Client: The site I'm asking about has a tryptophan in one of its strands, with charged helix and loop residues nearby. The target is a TIGR03668 family PPOX class F420-dependent oxidoreductase from a Nitrospinota bacterium, possibly just one domain of it.

Target sequence: MTAPLLPDDAWRFVTRARVARLATASRDAAPHVVPVVFAVVDGKIYVPVDGKQKKDIERLKRLDNIRENAQVSFLVDHYEDDWAKLGFVLIFGSATIIHAEADAAAYEKAAELLREKYAQYRGPITLHAWMIEITLHRAASWGAMGEEEPQK

Starting minibinder, two helices joined by a loop: NEEEDRIEAELYTLALKLFRKLGRAVAKSGPATKLQSKALRILEDFIEEYEEKQEEKKKKKKKKQ

The two are predicted to dock like this:
């Protein structure tokens, strides 16, 4: 990685999060946003496609959108009523659809981290051979990144 | 037959390589043209169909045992 797009605290804010919002758009700029799980590997973001949802890949709007328009936004946020503690990281990037065989090195590294991060991938859910890889182009952070949060 | 199987396996390998290459090239620009996105979808559909056929072959072989 040549130069970081985000300060270390903002990166930790992202990597600690378990759910993000992935925004995609059709060729005609019709927006779509859904919650996703993810892993960060070597400064890129990997969003899995669950094995039990294989048929849904063909109907999933975000994959249709990515084929038509690779531009994506990726949002991690924290809300609570103490507004001094609000924060978010907004990432703008481009997405590609990768395959376990064609992109084996990147895929397996991401899959390993996904299994570490989410217990569901260690047993009940099989990762699909397809995966979304997001290359980051620009990022913005705002608010508290949770640095002061106690470990206990 | 064996020659048809060999040709299809070779096409699968090439489809994976082309899908990766074309997908990255398209992602560097703005929205994909209709032809570009159609090409990616065709490659993806072929890859998935081939993999589905291989899964069915495994199931039939397992059943016969």

Consultant: Every structure and binding effect I describe is a computed estimate, not a measurement. Each mutant is compared with the template, meaning the best design so far.

Client: In the binder's first helix, Leu16 rests against the target's His99 and Ala102, while Arg20 meets Ala102 and forms a salt bridge with Asp103. Verdict on L16F/R20F?

Consultant: Predicted to be detrimental. The mutant cannot be placed reliably on the target. Two bulky rings may crowd this loop, but neither can be blamed alone.

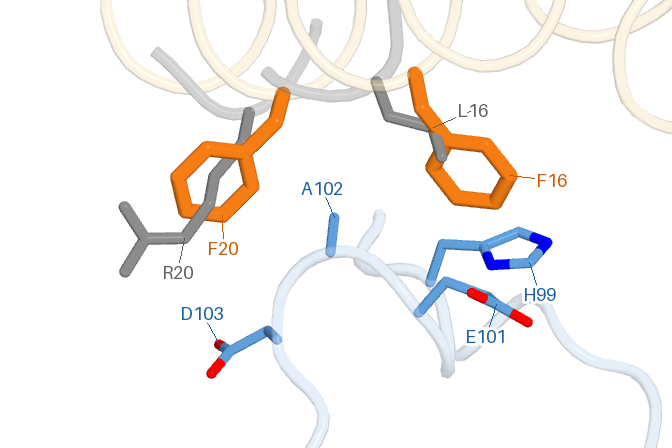
L16F/R20F near the target's His99, Glu101, Ala102 and Asp103, with old side chains gray, new ones orange and target residues blue. Only one of the repeated predictions is pictured each time, with dashes for its possible hydrogen bonds; the description keeps to bonds found in a majority of the models.

Client: Ser37, in the second helix, hydrogen-bonds to the target's Arg27 and touches Glu68. Does S37D make a better or a worse binder?

Consultant: Neither; it is predicted to stay comparable. Aspartate forms a salt bridge with Arg27 but sits near the negative Glu68, so attraction and repulsion may cancel. The binder's Lys34 also loses touch with Arg27.

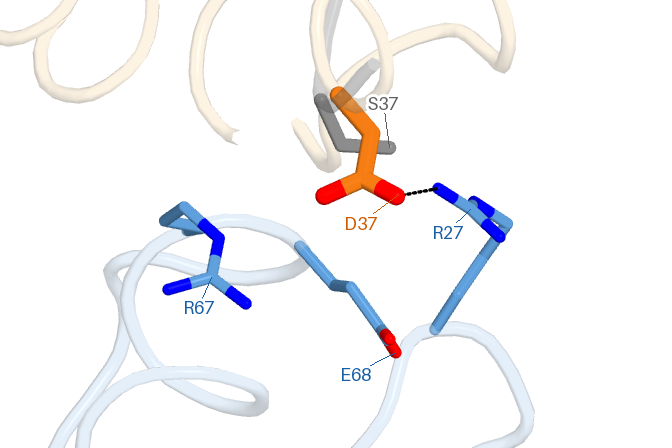
S37D with the target's Arg27, Arg67 and Glu68.

Client: The binder's Ala27, in the first helix, grazes the target's Ala70, Ser94, Ala95 and Thr96. Thr33, in the loop, brushes the target's Arg27. Is A27K/T33V likely to gain or lose affinity?

Consultant: It is expected to lose affinity, and no dependable bound arrangement emerges. Lysine may be too long for the space alanine occupies, though valine's lack of a hydroxyl could also matter.

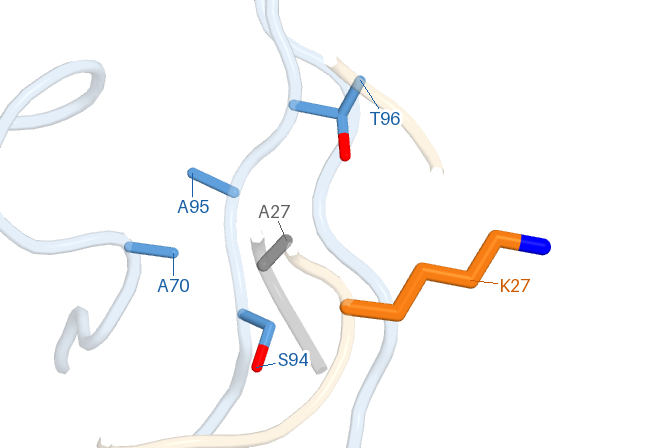
A27K beside the target's Ala70, Ser94, Ala95 and Thr96.

Client: Phe19, in the first helix, lies against the target's Ile97 and Trp130. Is F19H likely to hurt the interaction?

Consultant: No, it is predicted to help. Histidine keeps both contacts, and the binder's Ser37 now touches the target's Arg67. A smaller, more polar ring may sit more comfortably here, though the contacts don't settle why. F19H enters the template.

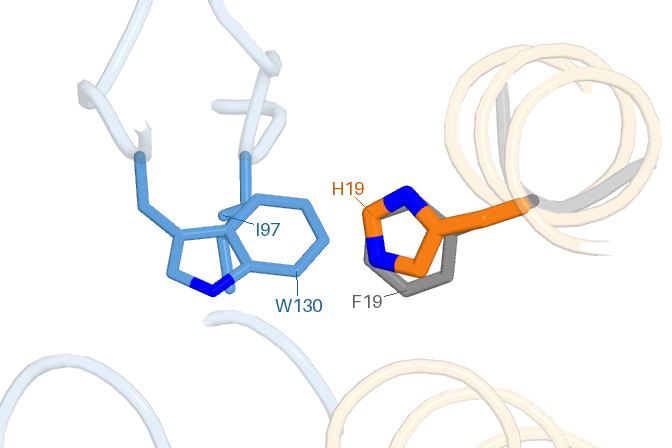
F19H with the target's Ile97 and Trp130.

Client: Pro31, in the binder's loop, only skims the target's Glu68, Asn69 and Gln71. Verdict on P31I?

Consultant: Strongly beneficial, by prediction. Isoleucine settles against Asn69, and two backbone hydrogen bonds appear, from the binder's Ala27 to the target's Ser94 and from its Gly30 to the target's Ala70. The binder's Lys34 and Arg41 stop resting on Arg27 and Arg67, respectively. Proline's ring restricts the backbone, so removing it probably lets the loop fit more closely. P31I is carried forward.

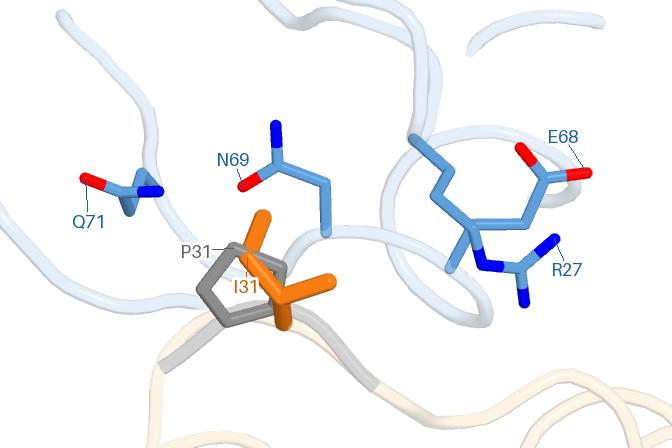
P31I with the target's Arg27, Glu68, Asn69 and Gln71.

Client: The template's His19 contacts the target's Ile97 and Trp130. Better or worse with H19M?

Consultant: A worse binder in the prediction. Methionine reaches the same partners, but the binder's Leu16 and Arg20 leave the target's Ala102, and Arg24 loses its salt bridge to Asp103. A compact ring may position this helix better than a flexible chain does.

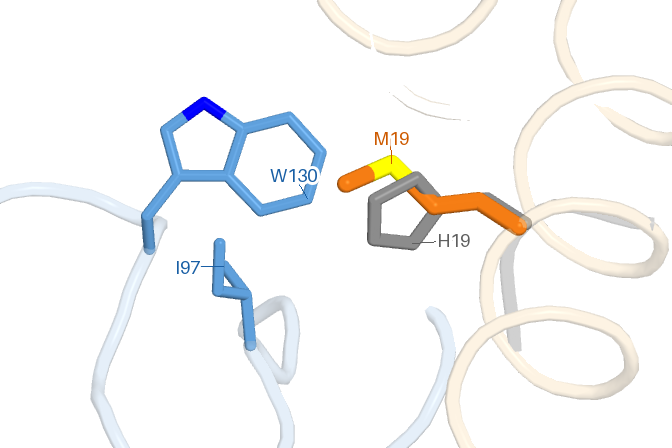
H19M with the target's Ile97 and Trp130.

Client: The binder's Arg20 leans on the target's Ala102 and pairs with Asp103. Does R20K gain or lose affinity?

Consultant: Likely neither; predicted affinity holds. Lysine preserves those interactions and adds a hydrogen bond to the Ala102 backbone, while the binder's Arg41 regains contact with Arg67. One long, positive side chain apparently stands in for the other.

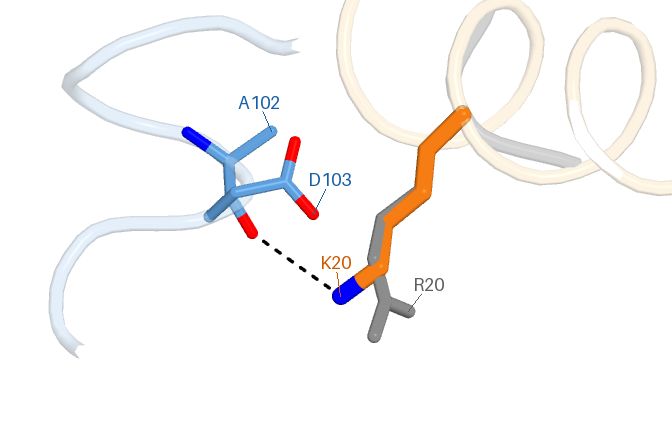
R20K with the target's Ala102 and Asp103.

Client: Arg20 and Arg24, a helical turn apart on the binder, both form salt bridges with the target's Asp103. Would R20L/R24Q hurt?

Consultant: No, the modelled interaction stays about the same. Leucine only brushes Ala102, and glutamine only brushes Thr96. Both bridges vanish at no evident cost, perhaps because water competes well for such charges.

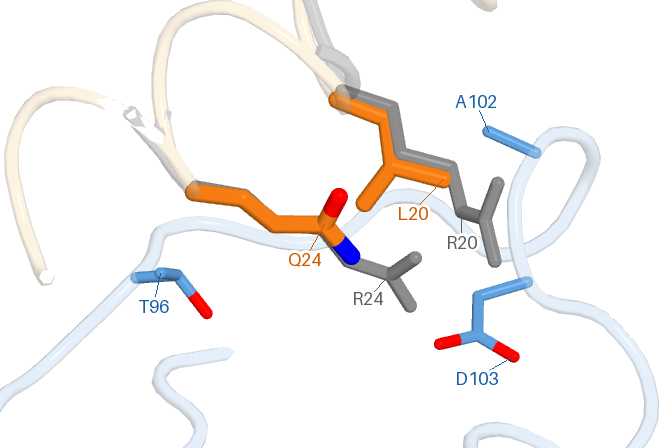
R20L/R24Q with the target's Thr96, Ala102 and Asp103.

Client: Glu48, in the second helix, lies against the target's Trp130 and hydrogen-bonds to it. Verdict on E48S?

Consultant: Predicted to be neutral. Serine keeps a hydrogen bond to Trp130 but gives up the packing, which suggests that glutamate's length and charge add little.

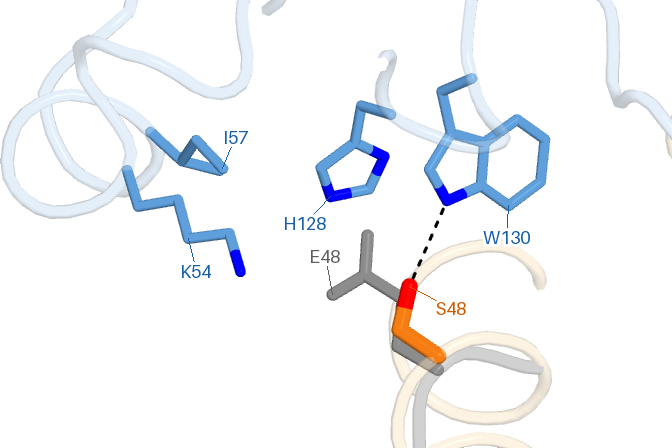
E48S with the target's Lys54, Ile57, His128 and Trp130.

Client: One turn along, the binder's Glu51 hydrogen-bonds to the target's His99. Is E51D better or worse?

Consultant: Comparable, as computed. The shorter acid still reaches His99, which probably explains the tolerance. The binder's Lys34 and Arg41 recover contact with the target's Arg27 and Arg67, without a clear benefit.

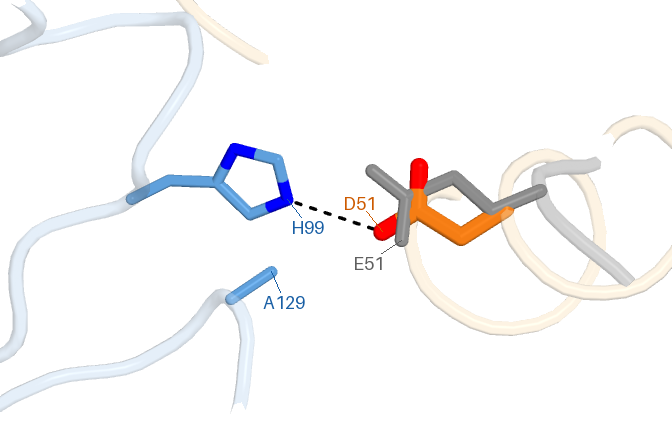
E51D with the target's His99 and Ala129.

Client: The binder's Arg20 meets the target's Ala102 and Asp103. Glu44, in the second helix, touches Trp130 and forms a salt bridge with Arg67. Does R20W/E44R gain or lose affinity?

Consultant: It is expected to lose affinity. Tryptophan makes only glancing contact with Asp103. Arg44 still touches Trp130 and pairs with the target's Asp64, but brings positive charge close to Arg67. The binder's Arg41 loses its own bridge to Asp64, and Ser37 leaves Arg67. Repulsion is a plausible cause, though the tryptophan may contribute.

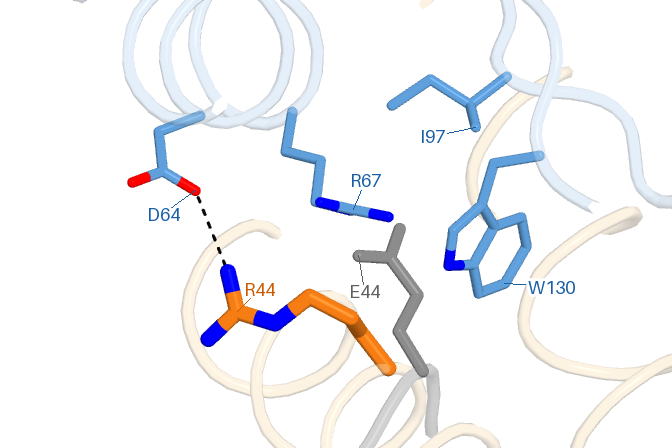
E44R with the target's Asp64, Arg67, Ile97 and Trp130.

Client: Tyr12, in the first helix, just reaches the target's His99 and Glu101, and Glu44 is still against Arg67 and Trp130. Is Y12W/E44Y likely to hurt?

Consultant: No, it should help, according to the prediction. Trp12 rests on Glu101. Tyr44 gives up the salt bridge but spans the target's Leu63, Arg67, Ile97 and Trp130. The binder's Arg41 touches Arg67 again, and Glu48 moves its hydrogen bond from Trp130 to His128. Covering this largely nonpolar patch with a ring may be worth more than the charge pair, but the two replacements share the credit. Both join the template.

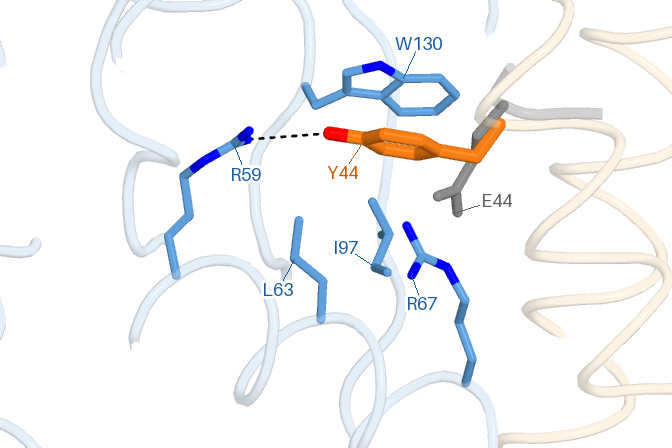
E44Y with the target's Arg59, Leu63, Arg67, Ile97 and Trp130.

Client: Asn1, at the binder's tip, makes no lasting contact with the target. Verdict on N1E?

Consultant: Neutral in the prediction. Glutamate finds no regular partner either, presumably because this end lies outside the interface.

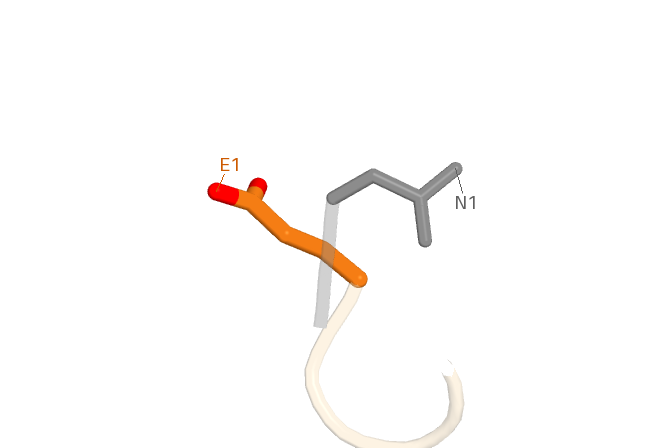
N1E, with no target residue near enough to draw.

Client: The loop's Ala32 hydrogen-bonds through its backbone to the target's Arg27 and Glu68, and also nestles against Glu68. Better or worse with A32G?

Consultant: Neither, as modelled. Glycine loses the packing but keeps both hydrogen bonds. The binder's Lys34 touches Arg27, and Ser37 bonds to the backbone of Arg67. This position seems to work mainly through its backbone.

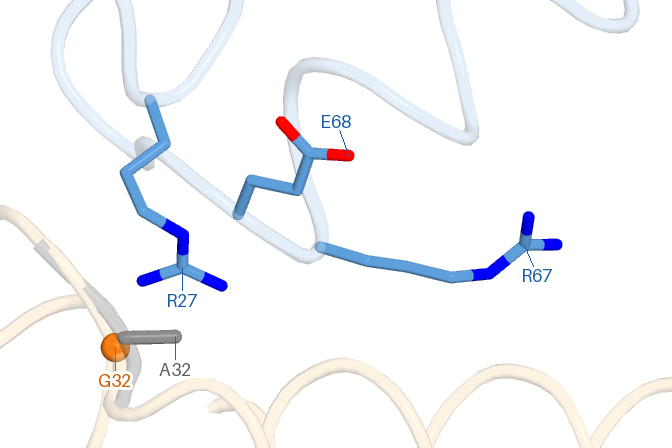
A32G with the target's Arg27, Arg67 and Glu68.

Client: The binder's Ser37 hydrogen-bonds to the target's Arg27 and touches Arg67 and Glu68, while Tyr44 covers Leu63, Arg67, Ile97 and Trp130. Does S37R/Y44E gain or lose affinity?

Consultant: A large loss is predicted. Arg37 pairs with Glu68 but drops the bond to Arg27. Glu44 restores the bridge to Arg67 but abandons Leu63 and Ile97, and the binder's Glu48 switches back to Trp130. Two new salt bridges apparently don't repay what is lost. That fits a useful role for tyrosine, without separating it from the effect at position 37.

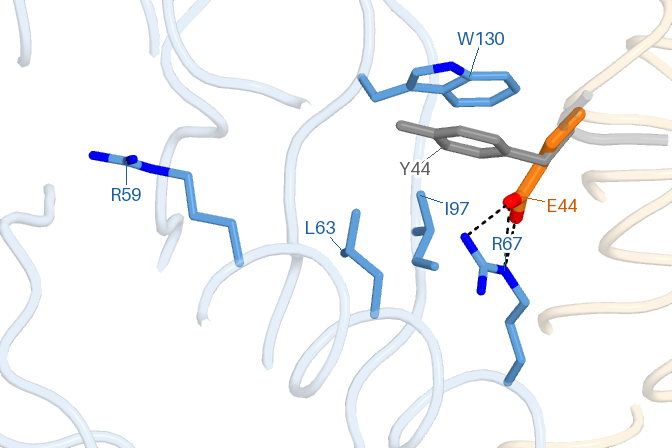
Y44E with the target's Arg59, Leu63, Arg67, Ile97 and Trp130.

Client: Lys61, far along the second helix, has no consistent partner on the target. Would K61R hurt?

Consultant: No, the computed interaction is much the same. Arginine keeps the charge and likewise stays clear of the target.

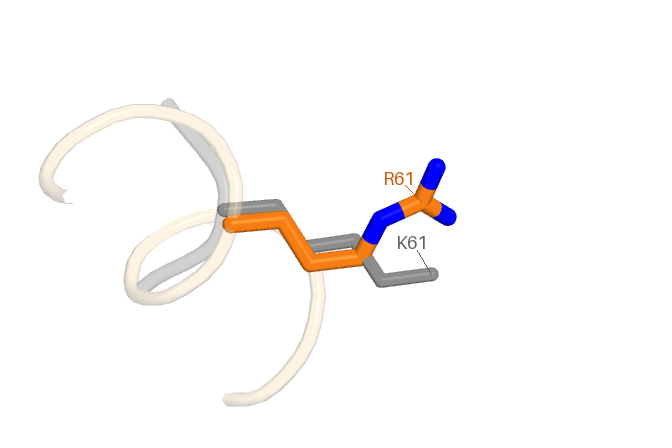
K61R, with no target residue within drawing distance.

Client: The binder's Leu16 sits against the target's His99 and Ala102, and Arg20 against Ala102 and Asp103. Verdict on L16Y/R20V?

Consultant: Predicted to be strongly detrimental. Tyrosine adds contact with Glu101, and valine touches Ile98 and Ala102 but loses Asp103. Farther off, the binder's Ala27 loses its backbone bond to Ser94, and Ser37 and Arg41 leave Arg67. Since R20L/R24Q tolerates losing the Asp103 bridge, I suspect the larger ring at 16 shifts the binder, though valine is also a poor helix former.

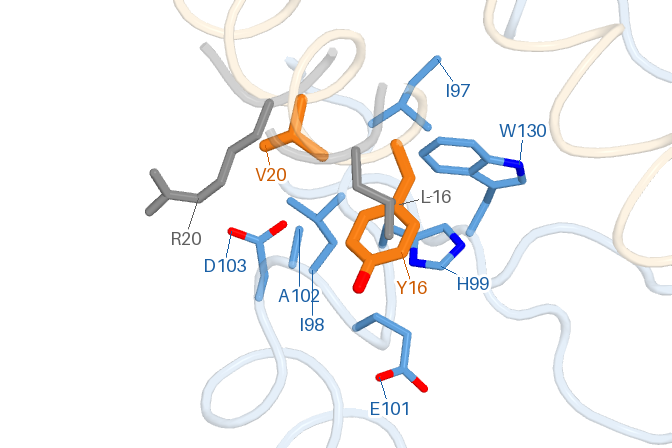
L16Y/R20V with the target's Ile97, Ile98, His99, Glu101, Ala102, Asp103 and Trp130.

Client: Glu52, in the second helix, makes faint contact with the target's Lys54. Is E52D better or worse?

Consultant: Neither; the prediction stays comparable. The binder's Asp52 and Glu55 both form salt bridges with the target's Lys52. These lie at the rim of the site, where exposure to water probably weakens them.

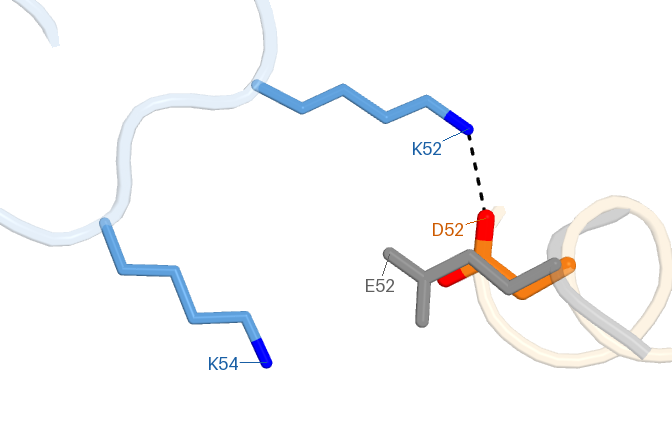
E52D with the target's Lys52 and Lys54.

Client: Which design comes out best overall?

Consultant: The template carrying Y12W/F19H/P31I/E44Y. It is predicted to bind far better than the starting design, with a confidently modelled interface.

Its sequence: NEEEDRIEAELWTLALKLHRKLGRAVAKSGIATKLQSKALRILYDFIEEYEEKQEEKKKKKKKKQ

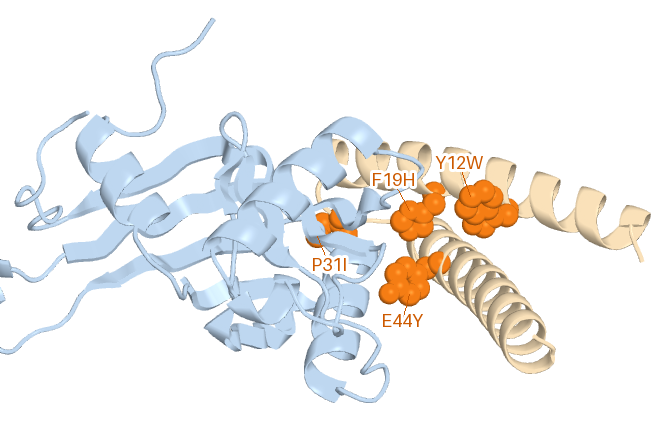
The final complex, with the target pale blue, the binder pale orange and the side chains that differ from the start as orange spheres.

Client: So what does this target want from a binder?

Consultant: The predictions favor a close backbone fit at the binder's loop. Isoleucine in place of proline at 31 gives the clearest gain, with positions 27, 30, 32 and 33 making backbone hydrogen bonds to the target's Ser94, Ala70, Glu68 and Arg27. Position 32 accepts alanine or glycine, and 37 accepts serine or aspartate.

They also favor rings around the target's Ile97 and Trp130: histidine at 19, and tyrosine at 44, which reaches Leu63 and Arg67 too. The binder's Ile47 and Glu48 complete the contact with Trp130. Tyr44's gain comes together with tryptophan at 12, beside the target's Glu101. Leucine at 16 is the safest choice against His99 and Ala102, with a hydrogen-bonding acid at 51 for His99.

The predictions argue against methionine at 19. They also caution against aromatic residues at 16 or 20, valine at 20 or 33, lysine at 27, arginine at 37 and a charge at 44, although that evidence comes from paired replacements. Changing salt bridges at the rim, or residues at the binder's ends, makes little predicted difference.